# A nanobody against a bacterial alpha/beta hydrolase

The surface that this nanobody covered on its target, a bacterial alpha/beta hydrolase, consisted mainly of two proline-containing loops and the helices beside them. It offered nonpolar side chains and exposed backbone, with charged residues around them.

Target sequence: MNKVNSNHSVYVLVHGAWHGGWCWKKVKALLEPKGHMVYTPTLTGLGERSHLLTPKIDLSTHIEDIVSMLEYEDLYNVILVGHSYAGMVISGVAEKVANRISRLVYLDAFLPEDKKSIVDYLVIPSLNTIVSSKGDGWRIPFLGTLEDLGVRDRKDIDWVKVRVGDQPYKTFTETIDLTQRGSNIPGTFIQLSRFPWFVDAGERAKRMGFNYYQMLSGGHNAMISAPNETALSILQIP

Starting nanobody: EVQLVESGGGLVQAGGSLRLSCVASGIIVREYQLAWYRQPPGNERDWVATIKGDNTYYADSVKGRFTVSRDNAKNTLYLQMNSLEPEDTATYYCWDFGEFIWGQGTLVTVSS

The two are predicted to dock like this:
């Protein structure tokens, strides 16, 4: 037996589109008392970093946010968790600094192929119209409802509603360059079966030999709506 | 204005078949990403099937029994349900998950 089953792991939990590190608050509170180091960075232009929101922010910006954090914090053996949009981010991070990452975890997230962007996987026919009419040509306002994402408790809805922000359009349109540098990192895909955005990613993860789990409660935003089950799923990663 | 209207629900005996339709207006079904969901009585909505371009995906509970297809000329999405079981009893919804547009639902009751 070795430390891999121990109480002391390093987790980096990367939030999805429109959110911020704040979305992990309940999960972080469940993991840290078990002796884990838990980082919940906020990507440039989102959450408490919304004052940095500019038209130049793209996927490469967010990848560098996490790469720089791993480097400046001197982190190794990281369990890197990406929710939703952040599947793009953690894949790009693994391409650049594979030697720092022990596990990749896709929590209901994009699992990108080389030279693809989010808009290659998620077709939103009104996207350009929404961005031009409501986003000044470069921001994507929050799409859909929190209830569609599984957040139904009124206190959670009120808490999330005031914290979501606009997503930089270029984070959805920039393609990712992958050369398989991160392909030796063990992957886990956690499918949230009530949200179909990522069923194709989940099927691809199975074909790639990822560990695959389904969470049957909590919906897409399970780190908010079902934090205990989400924390347990993260803790069970081999 | 985007609208999705489901039809074809009803009462069917276990082992039977039923075909649901989702007629779209204001979108082109060929170009859109659409899903079938169902809400069993007293439960939350569960994903059933997705059509995304030429690819189809199914929940494990319906794989092999249900088939999603589309008719581009009629701008209609179909769900063919075979070998129905009482646990398939639910209100079935069509969802445009790119635009976050739901249909009104159609009730399917499978009697034992």

All structures and binding outcomes here were predicted by computation, and none was measured in an assay. Numbering is sequential along each chain and follows no antibody scheme. Each step mutated the working design, meaning the best binder up to that point, and was judged against it.

## 1. E99K

The predicted consequence of E99K for complex formation was a large loss. This CDR3 glutamate had rested on target P125 and hydrogen-bonded to the backbone and side chain of target S126. With lysine, no reliable pose emerged, perhaps because its ammonium group cannot accept hydrogen bonds as a carboxylate does.

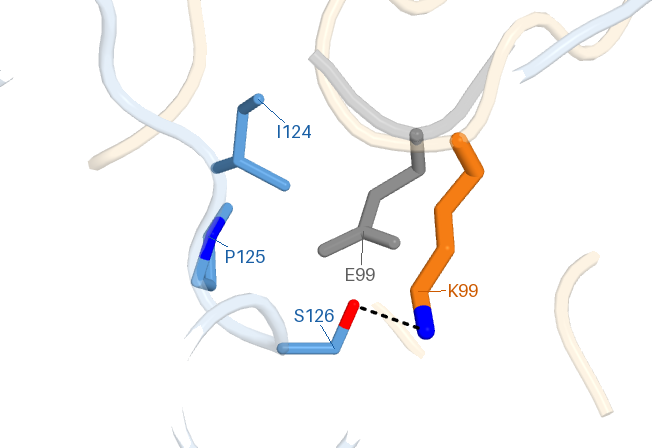
E99K beside target I124, P125 and S126, with the old side chain gray, the new one orange and target residues blue. In every panel, a dashed line is a polar contact in that particular model; only those that persist from model to model count as bonds in the text.

## 2. Y57V

The Y57V variant was expected to bind far less tightly. In CDR2, the tyrosine had lain across V199, D200 and E203 on a target helix. Valine was probably too short to cover that stretch, and the binder could not be placed with confidence.

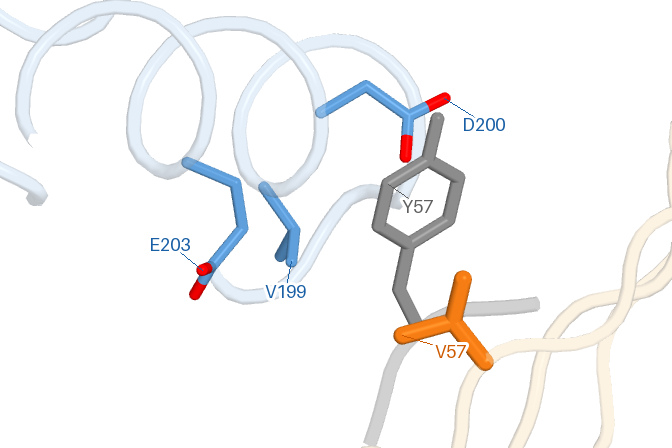
Y57V beside target V199, D200 and E203.

## 3. Y32R/A35K

For Y32R/A35K, predicted binding deteriorated sharply. These CDR1 positions had touched target P125 and P196, respectively, and the variant had no dependable pose. Burying lysine against a proline could be costly, but the two mutations were not tested separately.

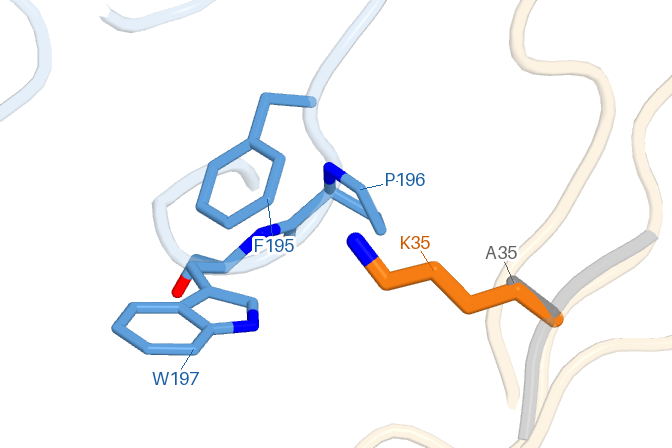
A35K near target F195, P196 and W197, with the variant laid onto the earlier design's pose.

## 4. Y57I

The computed effect of Y57I on binding was strongly unfavorable. Isoleucine is a carbon larger than valine, yet the binder's placement was again uncertain. Hydrophobicity alone apparently could not replace the flat ring on the target helix.

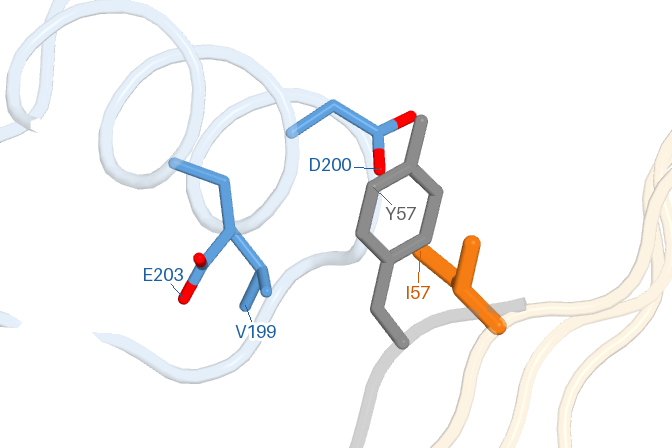
Y57I beside target V199, D200 and E203.

## 5. G98L

Where G98L was made, predicted affinity fell steeply. The CDR3 glycine had only grazed target V123 and I124, and leucine gave no convincing complex. The turn may need glycine's backbone freedom, or may lack room for a side chain.

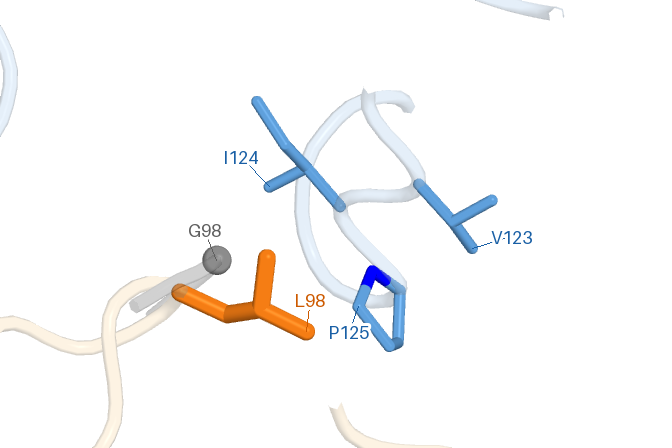
G98L near target V123, I124 and P125.

## 6. F97I

The F97I variant's modelled engagement with the target intensified. Like phenylalanine, the CDR3 isoleucine sat against target P196 and W197, and its backbone hydrogen-bonded to W197. Elsewhere, binder Q33 lost contact with target L122, and binder K52 lost its bond to the backbone of target Y121. These contacts did not explain the gain. F97I was carried forward.

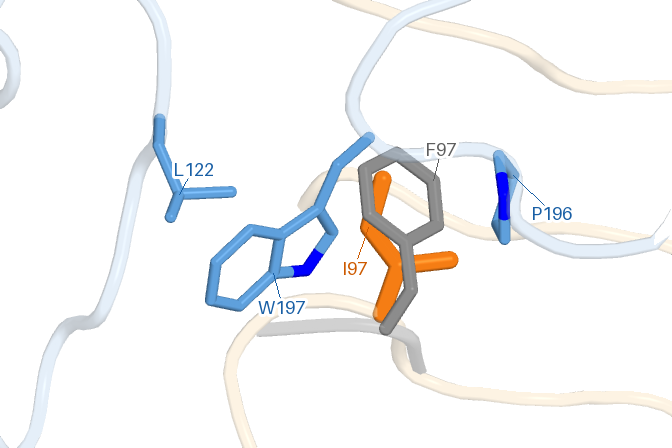
F97I with target L122, P196 and W197.

## 7. Y57N

Y57N brought a large predicted loss in complex formation. Asparagine still touched target V199 and hydrogen-bonded to D200, but no longer reached E203. Binder T50 also came away from target P196 and V199, while binder K52 switched its bond from the target backbone at W197 to Y121. Taken with valine and isoleucine, this suggested that tyrosine's breadth and reach mattered.

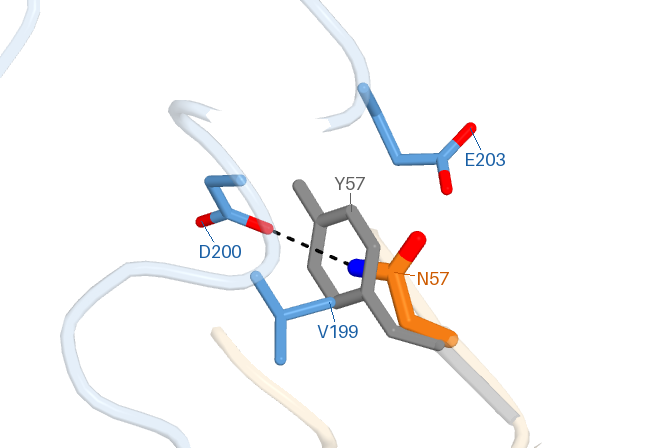
Y57N beside target V199, D200 and E203.

## 8. T50V

The T50V variant was expected to bind more tightly. This CDR2 mutation exchanged a hydroxyl for a methyl while keeping contact with target P196 and V199, plausibly a better match for those nonpolar neighbors. Binder W47 gained contact with target P196, and binder D46 traded its salt bridge with target R194 for packing and a hydrogen bond to that residue's backbone. T50V joined F97I in the working design.

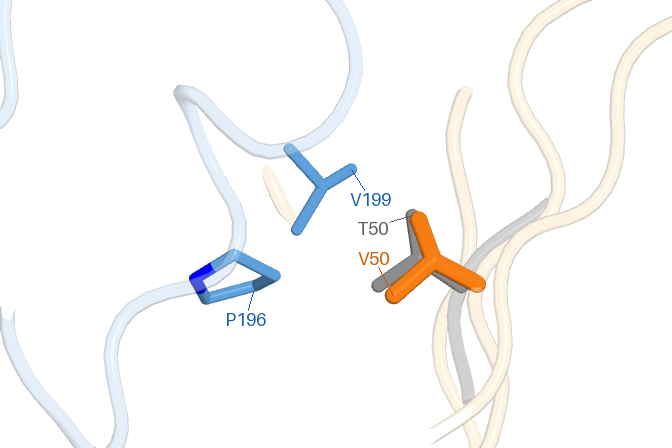
T50V against target P196 and V199.

## 9. V50A

For V50A, predicted binding deteriorated. Alanine lost target V199 and scarcely reached P196. The site seemed to need valine's volume as well as its nonpolar character.

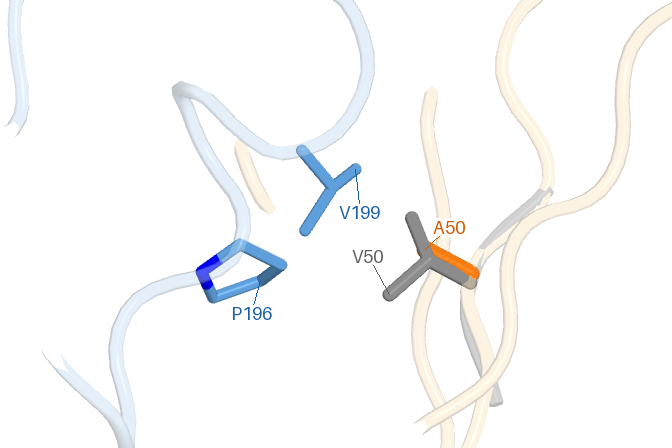
V50A near target P196 and V199.

## 10. Q33K/I97F

The computed effect of Q33K/I97F was strongly unfavorable. In CDR1, glutamine had hydrogen-bonded to the backbone of target Y121 and V123 and leaned on L122 and V123. Lysine turned instead to the backbone of target W197 and a salt bridge with D200. The restored phenylalanine touched target P196 and W197 but lacked the backbone hydrogen bond. Undoing F97I probably contributed, though either mutation could have carried a cost.

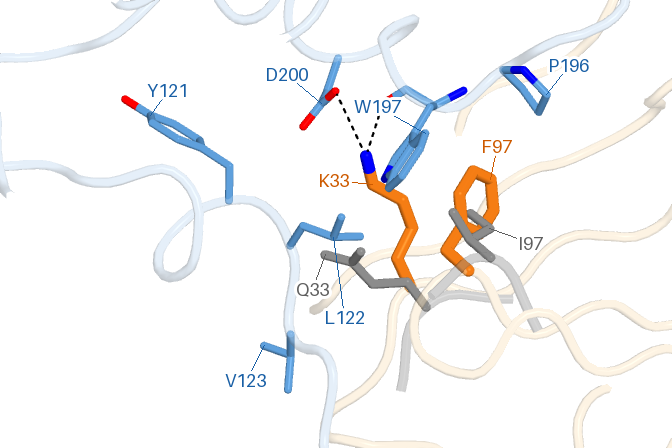
Q33K/I97F with target Y121, L122, V123, P196, W197 and D200.

## 11. G98R

With G98R, predicted affinity dropped sharply. Arginine spread along target L122 to P125 and bonded to the backbone of V123, where glycine had hardly touched. Next door, however, binder E99 lost its hold on target P125 and the S126 backbone. The new contacts apparently came at the expense of the loop's existing fit.

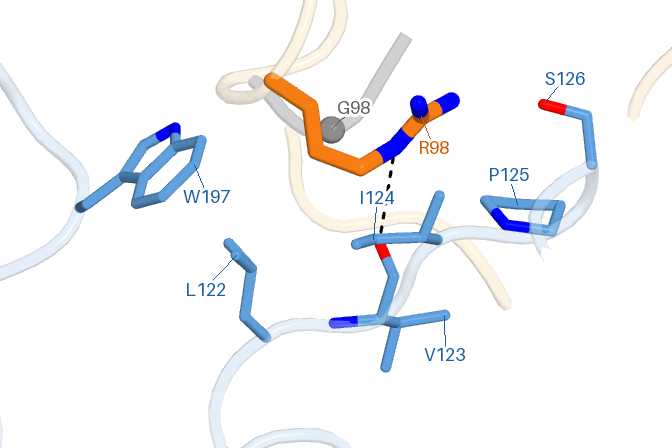
G98R along target L122 to S126, with W197.

## 12. Y57N/F100I

The Y57N/F100I variant's modelled engagement faded greatly. Asparagine retained only target E203. The CDR3 phenylalanine had spanned target L143, G144, D148, F195 and W197, whereas isoleucine reached only D148. Binder E44 also lost its salt bridge to target R152. Because Y57N had been very costly alone, the share due to F100I remained unclear.

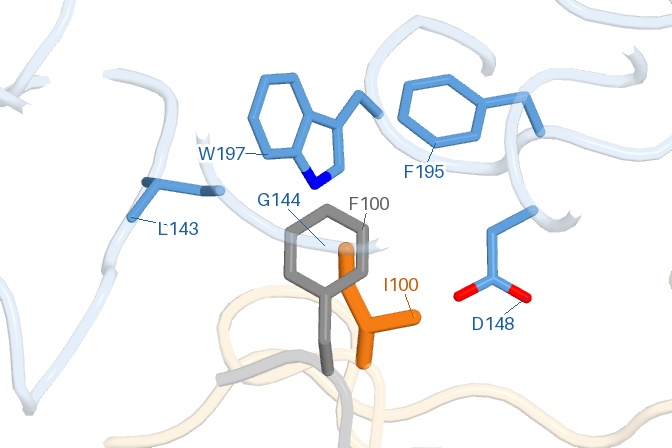
F100I among target L143, G144, D148, F195 and W197.

## 13. Y32V/Q33I

For complex formation, Y32V/Q33I meant a predicted loss. Valine kept the contact with target P125, but isoleucine, which has no amide, gave up the bonds to the backbone of target Y121 and V123. Binder K52 and I97 also shed contacts. Losing glutamine was a plausible cause, although the pair did not isolate it.

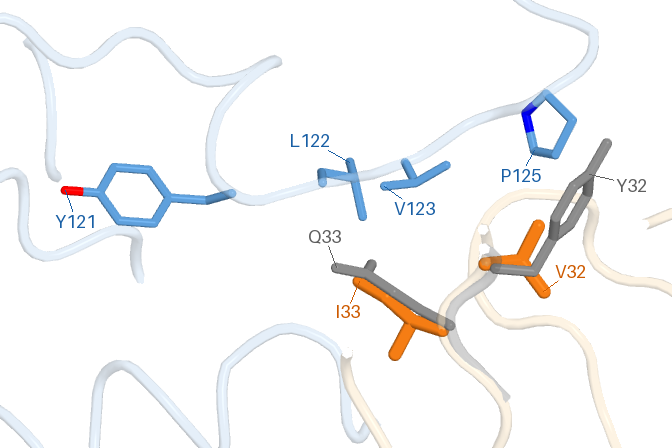
Y32V/Q33I beside target Y121, L122, V123 and P125.

## 14. V50A/G98D

The V50A/G98D variant was expected to bind far less tightly. Alanine again only brushed target P196. Aspartate lay along target L122 to I124 and hydrogen-bonded to W197 and the V123 backbone, while binder Q33 lost its own bond to V123 and binder E99 shifted from target P125 to I124. The loss exceeded that of V50A alone, again suggesting that a side chain at binder position 98 disturbed its neighbors.

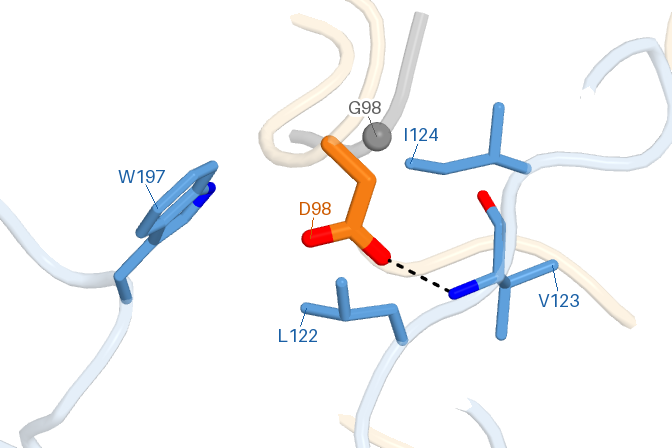
G98D with target L122, V123, I124 and W197.

## 15. Y32N/W95V

For Y32N/W95V, predicted binding improved. Asparagine only skimmed target V123 and P125, and the CDR3 valine made no consistent contact where tryptophan had met target F195 and P196. Meanwhile, binder I27 and D96 reached target P125 and binder W47 reached F195, although binder V50 lost target P196 and binder F100 lost L143 and G144. Removing bulk may have let the surfaces settle differently, but neither mutation could be credited alone. Both were carried forward.

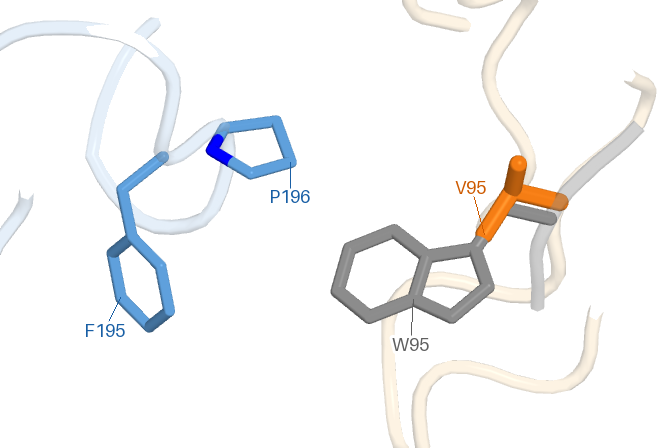
W95V near target F195 and P196.

## 16. Q33K

The computed effect of Q33K alone was unfavorable for binding. Lysine kept a bond to the backbone of target Y121, added one to that of W197 and formed a salt bridge with D200, but left L122 and V123. Binder K52 lost its own bonds to target Y121 and W197, suggesting that the two lysines competed for the same partners. Glutamine stayed.

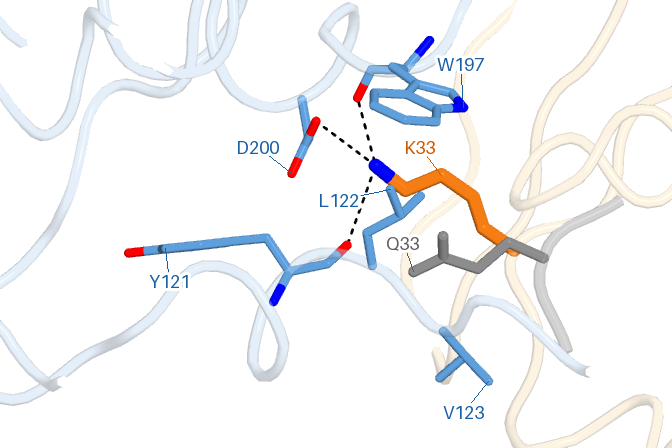
Q33K with target Y121, L122, V123, W197 and D200.

## The final design and what the target wants

The best design came from step 15. It carried Y32N/T50V/W95V/F97I and was predicted to bind far better than the starting nanobody.

Final sequence: EVQLVESGGGLVQAGGSLRLSCVASGIIVRENQLAWYRQPPGNERDWVAVIKGDNTYYADSVKGRFTVSRDNAKNTLYLQMNSLEPEDTATYYCVDIGEFIWGQGTLVTVSS

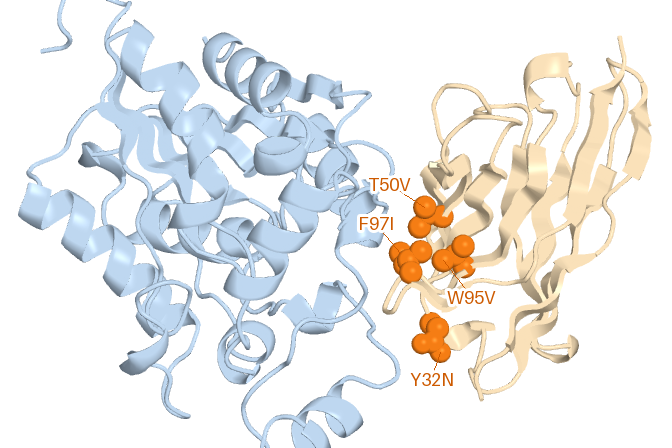
The final complex, with the target pale blue, the binder pale orange and side chains that differ from the start as orange spheres.

The predictions favored a close nonpolar fit over target F195, P196, W197 and V199, supplied by binder I97, V50, W47 and F100. On the binder, isoleucine was preferred to phenylalanine at 97, valine to threonine or alanine at 50, and tyrosine to every smaller replacement tried at 57. Smaller residues at 32 and 95 were favored as a pair.

Along target Y121 to S126, the predictions favored hydrogen bonding from binder Q33 and E99, with glycine kept at 98. Binder K52 paired with target D200, and framework Y37, E44 and D46 covered the patch formed by target R152 and R194, though none of these was varied. The changes to avoid in the binder were lysine at 33 or 99, loss of the ring at 57, and a side chain at 98, even when it added contacts of its own.